# Side-chain changes in a minibinder against a DUF4362 domain-containing protein

The target was a DUF4362 domain-containing protein from Bacillales.

Target sequence: MLLGCQQENETSNPKKIYSTEDVKESDVVDRHGEISNIDIFETFIDHVRSGVKDEIRISVYTTEGDPIFHNLNYDVNKIQYTYDNSQDVYAGTGKGKESTSCSNIESRNTENGVEYYLTECTSEVGNSFYFRVSN

Starting binder sequence: QRRLGIAQEMRERFERGEDPERFLDFVREYRDEREELREEFRRSGNIEYYIEQFQELLQLIRRNPEYREAIQELRAILRVLMQ

Structure prediction before any mutation:
Amino acid sequence: MLLGCQQENETSNPKKIYSTEDVKESDVVDRHGEISNIDIFETFIDHVRSGVKDEIRISVYTTEGDPIFHNLNYDVNKIQYTYDNSQDVYAGTGKGKESTSCSNIESRNTENGVEYYLTECTSEVGNSFYFRVSN
Amino acid sequence: QRRLGIAQEMRERFERGEDPERFLDFVREYRDEREELREEFRRSGNIEYYIEQFQELLQLIRRNPEYREAIQELRAILRVLMQ
């Protein structure tokens, strides 16, 4: 047991404003509002609006440097959303993946940027999705 | 003694829909006292029970966007309790 931190499924300590080992190059990454790979997210939004299948993962770092994963899988009919806090050291026995099916992803303008959220989800798990693209 | 029940008081305020800004201020008051919370919970002999109460609250709040700002404060409390 050692470990961990990094990708391989386990590694030692995420130390880690710099640890990205569990985060993939293809992820959209949100480090406290600084977003990498925003083009991948924008393409996903375009695909949902045009009826083209797509799947992305958004990795959002906690204050402690652990990633929370948000998977969005658009299958042309619905967006399948999975929230995954498996790596959150503070999640307790509630750690793990939770999923719901949602009809759409929408946005609204706010004073701090554009907020994206899921609508018409089969459960409140969908409210765990929150993604803001700053001004 | 009053501190022993604080996670449940926070949960009660959340469940009855207390104004999110007032709720956040209440959480911050106890975040500022997090070392004292740890000591009182340790003296009770059952700190794991209180840690679980905060973890459960964190999971409930995550599903309600209006209260999202309290998440970081609850995490700060948990960080100290789990040392």
């Amino acid at each position: 047991m050692l470990l961990g931190c990094q990708q391989e499924n386990e590694t030692s300590n995420p130390k880690k404003i710099y640890s990205t080992e569990d985060v993939k190059e293809s992820d959209v990454v949100d480090r406290h509002g600084e977003i990498s790979n925003i083009d991948i997210f924008e393409t996903f939004i375009d695909h949902v609006r045009s009826g083209v299948k797509d799947e992305i993962r958004i990795s959002v770092y906690t204050t402690e440097g652990d990633p929370i994963f948000h998977n969005l899988n658009y299958d042309v009919n619905k967006i399948q959303y999975t929230y995954d806090n498996s790596q959150d050291v503070y999640a307790g026995t509630g750690k793990g993946k939770e999923s719901t099916s949602c009809s759409n992803i929408e946005s609204r303008n706010t004073e701090n940027g554009v907020e994206y959220y899921l609508t018409e989800c089969t459960s409140e798990v969908g409210n765990s999705f929150y993604f803001r693209v700053s001004n | 003694q009053r501190r022993l029940g604080i996670a449940q008081e926070m949960r009660e305020r959340f469940e009855r829909g207390e104004d999110p800004e007032r709720f956040l201020d209440f959480v911050r008051e106890y975040r500022d006292e997090r070392e004292e919370l740890r000591e009182e919970f340790r003296r009770s002999g059952n700190i794991e029970y209180y840690i679980e109460q905060f973890q459960e609250l964190l999971q409930l709040i995550r599903r309600n966007p209006e209260y999202r700002e309290a998440i970081q404060e609850l995490r700060a409390i948990l960080r100290v309790l789990m040392q």

Each effect reported here rests on a predicted interface, so structures and outcomes alike were computed rather than measured.

## Round 1: E56D

E56D was predicted to be roughly neutral for binding. Neither glutamate nor the shorter aspartate at this helix 3 position made steady contact with the target, and the charge was conserved. The starting design remained the current lead.

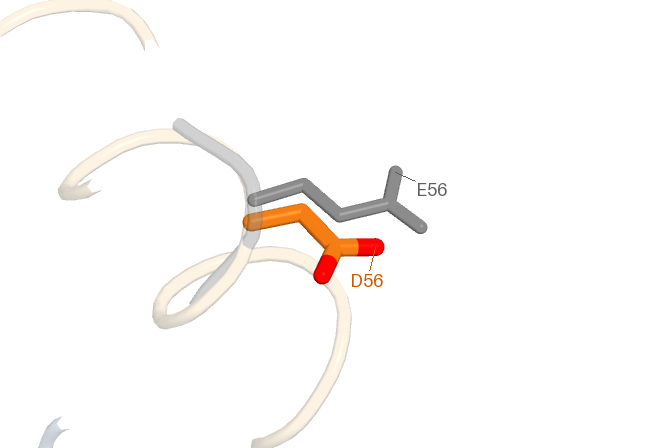
E56D, with no target residue near enough to draw; close-ups show old side chains in gray, new ones in orange and target residues in blue. Dashes in these pictures mark polar contacts in a single prediction; a bond that most other predictions lack is treated as absent in the text.

## Round 2: Q55F/R68M/R75L

Modeling suggested that, upon Q55F/R68M/R75L, the binder lost much of its affinity. In the current lead, Gln55 lay against target Gly92 and Arg68 against target Tyr130, while Arg75, in helix 4, formed salt bridges with target Glu64 and Asp88 and rested on Thr62 and Tyr90. Leucine cannot pair with those acids, a plausible cost, but the variant had no reliable placement and the three changes could not be separated.

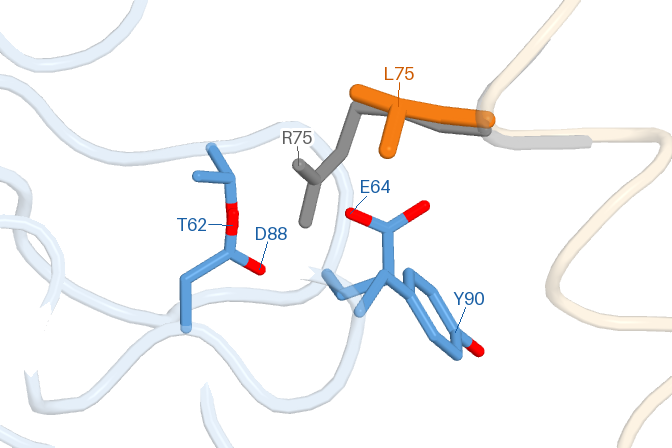
R75L, superimposed on the earlier design's pose, with target Thr62, Glu64, Asp88 and Tyr90.

## Round 3: R63K/R75K

The R63K/R75K variant was predicted to bind the target less well. Lys63 preserved Arg63's salt bridge to target Glu98 and backbone hydrogen bond to Asn127, and added contact with Glu124. Binder Gln55 also gained a hydrogen bond to the target's Tyr90 backbone. Lys75, however, retained only the bridge to Asp88. Position 75 was thus the likelier source of the loss, perhaps because arginine's broad guanidinium group spans two acids more readily than lysine's single amine.

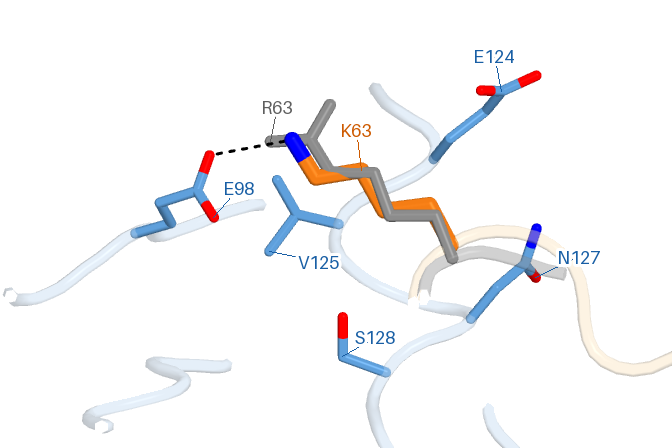
R63K with target Glu98, Glu124, Val125, Asn127 and Ser128.

## Round 4: Q55F/R75Y

The computed effect of Q55F/R75Y on binding was strongly unfavorable, and no dependable pose emerged. Phenylalanine put a bulky ring where glutamine had met target Gly92, and tyrosine removed the positive charge facing target Glu64 and Asp88. Either could have been responsible.

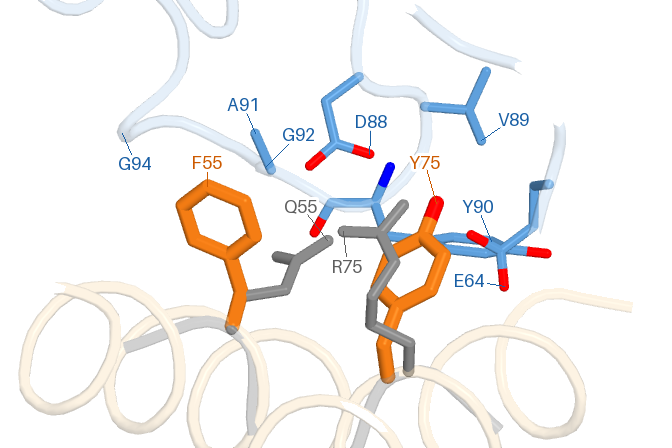
R75Y and Q55F, overlaid on the earlier pose, with target Glu64, Asp88, Tyr90 and Gly92 among the residues drawn.

## Round 5: R75K/R79I

One would expect R75K/R79I to bind far more weakly than the current lead. Both arginines had lain against target Tyr90, and the variant could not be placed with confidence. Lys75 had already made fewer contacts in round 3, and the shorter, branched Ile79 may have compounded this by covering the ring poorly.

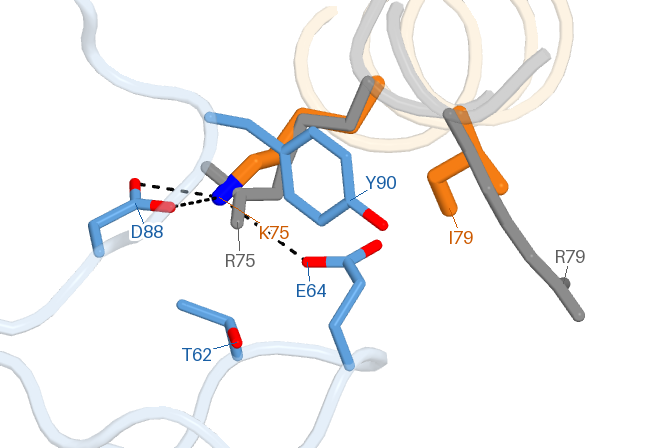
R75K and R79I with target Thr62, Glu64, Asp88 and Tyr90.

## Round 6: Q55K/M82E

With Q55K/M82E, predicted binding went up, and this variant became the current lead. Lys55 kept the contact with target Gly92 and also reached Tyr90, against which Glu82 lay as methionine had. Binder Gln59 and Arg79 gained hydrogen bonds involving the backbone at target Tyr90, and Gln59 met Ala91, although binder Arg62 stopped packing against Ser128. Lysine's long, flexible chain may suit this loop, but neither change was tested alone.

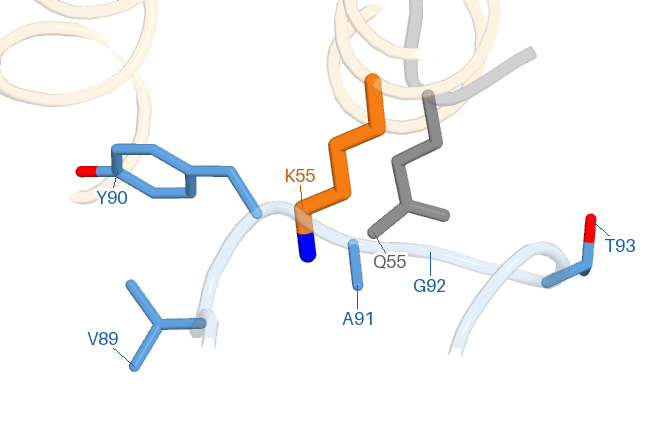
Q55K with target Val89, Tyr90, Ala91, Gly92 and Thr93.

## Round 7: R62N

R62N was predicted to be highly detrimental to binding. Arg62, in helix 3, had hydrogen-bonded to target Tyr83 and Ser128, lain against the Tyr83 ring and formed a salt bridge with Glu98. The shorter, uncharged asparagine only grazed Tyr83, Asp88 and Ser128, so in this setting it apparently replaced none of those interactions.

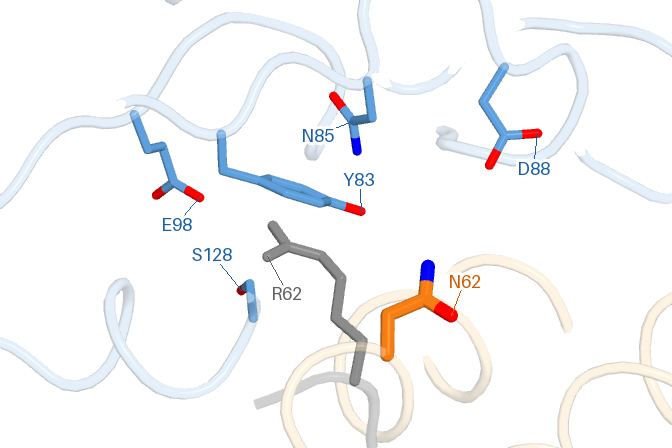
R62N with target Tyr83, Asn85, Asp88, Glu98 and Ser128.

## Round 8: E21R/K55Q/E66P

In the model, E21R/K55Q/E66P cost the binder much of its affinity and left its position uncertain. Binder Glu21 and Glu66 had made no steady target contact, whereas Lys55 had touched Tyr90 and Gly92. The return to glutamine may have weakened that hold, but the starting design had tolerated Gln55, so indirect effects of the other changes were also possible.

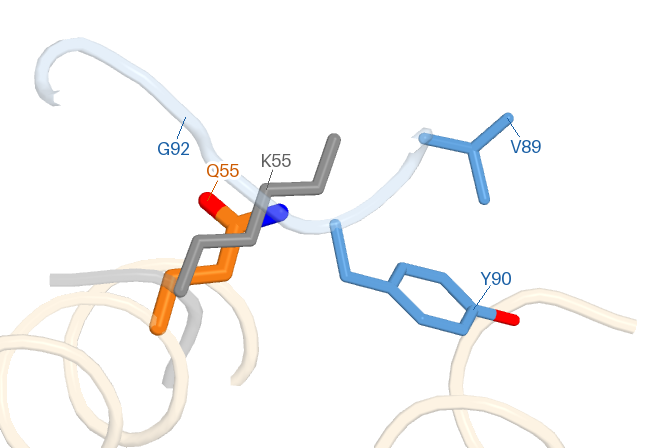
K55Q with target Val89, Tyr90 and Gly92.

## Round 9: R63H/R68V

The R63H/R68V variant was expected to bind much worse, and it lacked a credible pose. Histidine, shorter and mostly uncharged, would be a poor substitute in Arg63's salt bridge to target Glu98. Valine would have less reach toward target Tyr130 than Arg68 had. Their separate contributions remained unknown.

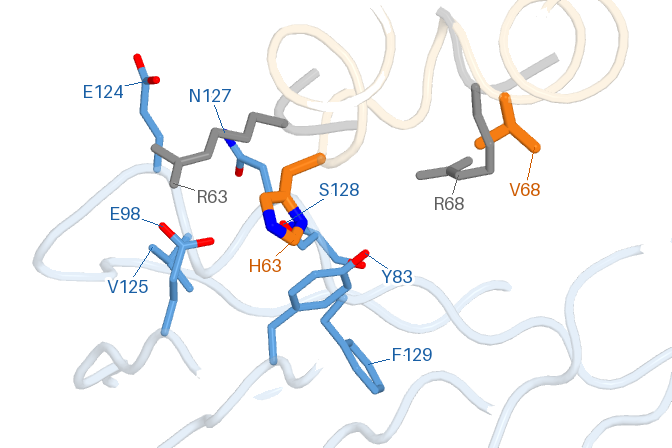
R63H and R68V, superimposed on the earlier pose, with target Glu98, Asn127 and neighboring residues.

## Round 10: K55E/L58A

The predicted effect of K55E/L58A was markedly unfavorable, with no trustworthy binding arrangement. Glutamate reversed the charge of the binder residue lying on target Tyr90 and Gly92. Leu58 had only brushed Tyr90, but trimming it to alanine might also have loosened the packing around helix 3.

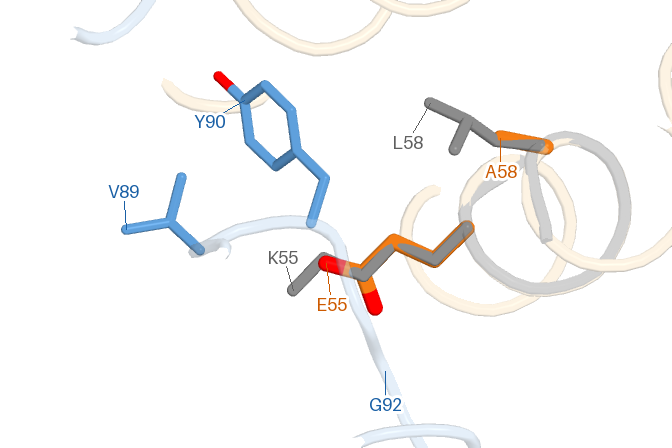
K55E and L58A, overlaid on the earlier pose, with target Val89, Tyr90 and Gly92.

## Round 11: L60Y

L60Y would be expected to bind much more weakly than the current lead. Neither residue at this helix 3 position made steady target contact, yet binder Arg62 lost its hydrogen bond to target Ser128. Binder Pro65 met target Tyr130, and binder Arg68 came close to the like-charged target Arg132. The larger ring may have shifted the helices and disturbed the interface indirectly.

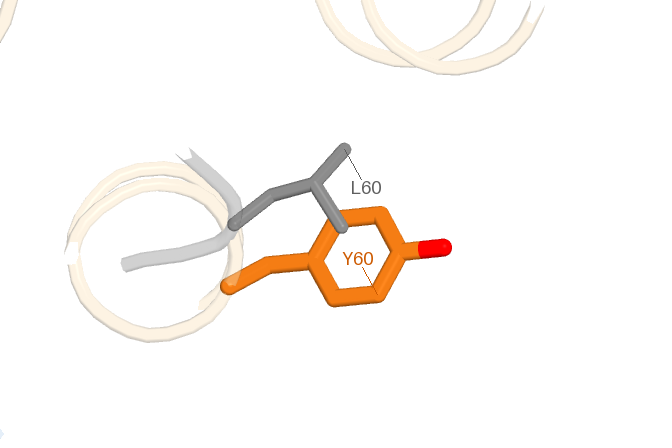
L60Y, with no target residue near enough to draw.

## Round 12: Y30Q

Making Y30Q raised predicted binding, and the variant replaced the current lead. Position 30, in helix 2, had no steady target contact as either tyrosine or glutamine, so the contacts did not explain the gain.

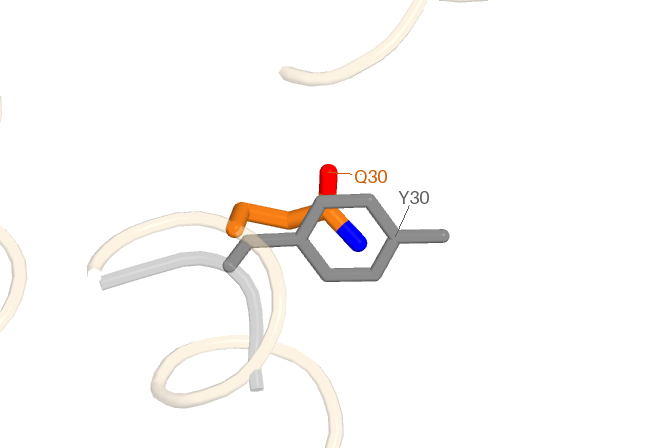
Y30Q, with no target residue within drawing range.

## Round 13: R62N

On the Gln30 background, R62N was predicted to be very harmful to binding. Asn62 hydrogen-bonded to target Tyr83 but lacked arginine's links to Glu98 and Ser128. Binder Arg63 and Pro65 lost their contacts with target Asn127, while Pro65 and Arg68 engaged Tyr130, with Arg68 nearing target Arg132. This resembled round 11 and suggested a slip toward a less favorable position.

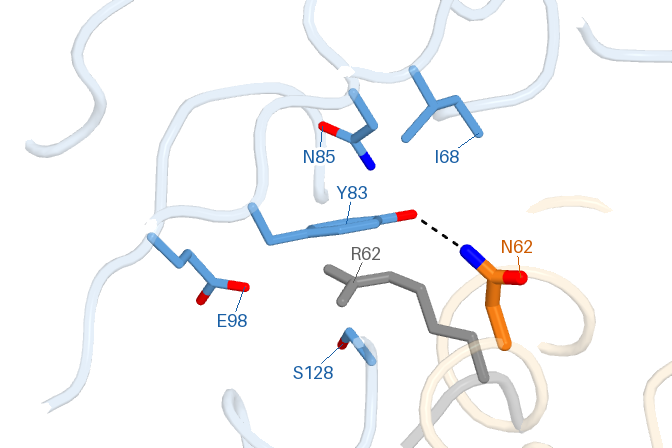
R62N with target Ile68, Tyr83, Asn85, Glu98 and Ser128.

## Round 14: R63S/L78Y/E82R

Modeling indicated a large loss of affinity upon R63S/L78Y/E82R, and gave no convincing pose. Serine could not reproduce Arg63's salt bridge to target Glu98. Binder Leu78 and Glu82 had both rested on target Tyr90, which their larger replacements may have crowded. No single change could be blamed.

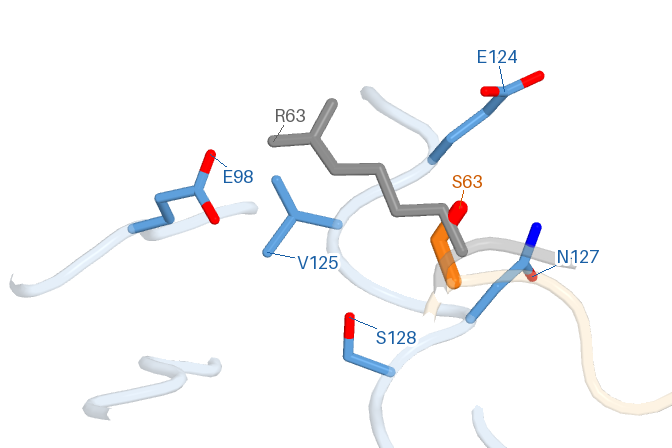
R63S, superimposed on the earlier pose, with target Glu98, Glu124, Val125, Asn127 and Ser128.

## Round 15: E52A/R63A/R75L

The E52A/R63A/R75L variant was predicted to bind far worse, and its placement was unresolved. Binder Glu52 had made only glancing contact with target Gly92 and Thr93. The more plausible cause was the removal of both arginines, which left target Glu98 without one of its partners and removed the Arg75 bridges to Glu64 and Asp88.

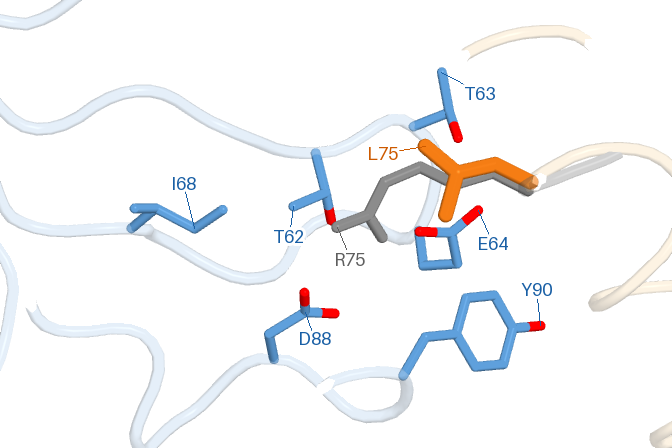
R75L, overlaid on the earlier pose, with target Thr62, Thr63, Glu64, Ile68, Asp88 and Tyr90.

## Round 16: R62N/E66P/E69D

The computed effect of R62N/E66P/E69D on binding was favorable, and the variant became the current lead. Asn62 gave up the salt bridge to target Glu98 but hydrogen-bonded to both Tyr83 and Ser128. The binder kept its contacts with target Asn127, although Arg75 no longer lay on Tyr90.

Positions 66 and 69 made no steady target contact before or after, yet they were all that distinguished this variant from that of round 13. Proline restricts the backbone and is often tolerated near the start of a helix, so the pair may have set helix 4 in a way that let the short asparagine reach both partners. Neither could be credited alone, and Pro66 had also appeared in the unfavorable variant of round 8.

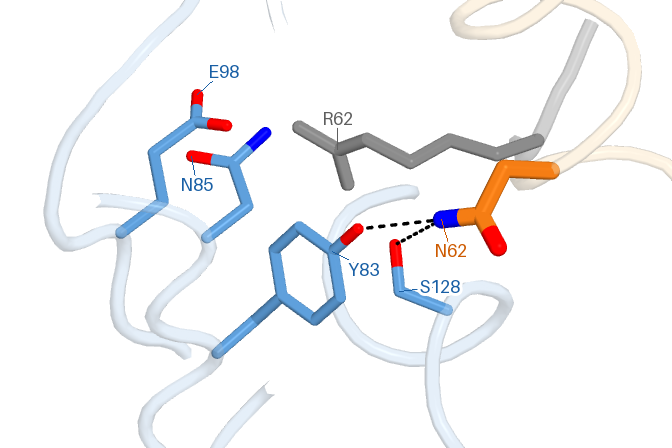
R62N with target Tyr83, Asn85, Glu98 and Ser128.

## The final design

The best design overall came from round 16 and carried Y30Q/Q55K/R62N/E66P/E69D/M82E. It was predicted to bind far better than the starting design, with a confidently modeled interface.

Final binder sequence: QRRLGIAQEMRERFERGEDPERFLDFVREQRDEREELREEFRRSGNIEYYIEQFKELLQLINRNPPYRDAIQELRAILRVLEQ

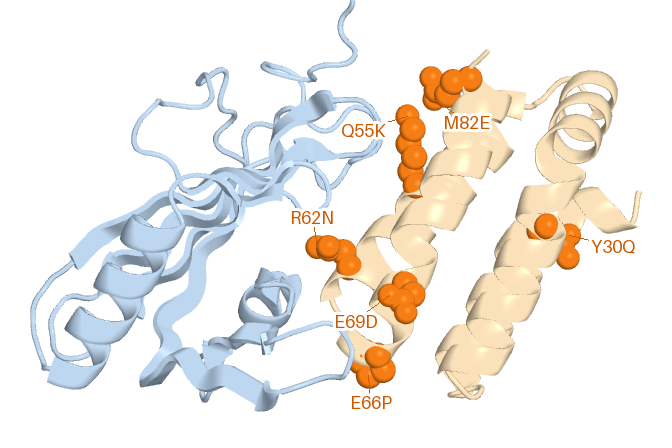
The final complex, with the target in pale blue, the binder in pale orange and side chains that differ from the start as orange spheres.

## What the predictions favor for this target

The predictions favor long, positively charged side chains opposite the target's acids. In the final design, binder Arg75 bridged Glu64 and Asp88, Arg79 paired with Glu64 and hydrogen-bonded to Thr63, and Arg63 paired with Glu98 while touching Val125 and Asn127. Every variant that replaced Arg63 or Arg75 fared worse, though always with other changes present. Lysine preserved the contacts at position 63 but not at 75.

They also favor covering the target's Tyr90 loop with side chains that offer aliphatic surface, here binder Lys55, Gln59, Leu78, Arg79 and Glu82. At the other end, binder Pro65 and Arg68 rested on target Asn127 and Tyr130. Binder position 62 appears to need a polar group that reaches both Tyr83 and Ser128, which arginine did unaided and asparagine did only alongside Pro66 and Asp69.

The modeled results argue against removing the positive charges at binder positions 63 and 75, placing tyrosine at position 60, or letting Arg68 approach target Arg132. Variants with aromatic residues at 55 or 78, or glutamate at 55, also fared poorly, although none isolated that change. Positions without target contact still deserve attention, since Gln30 and the Pro66/Asp69 pair both improved predicted binding.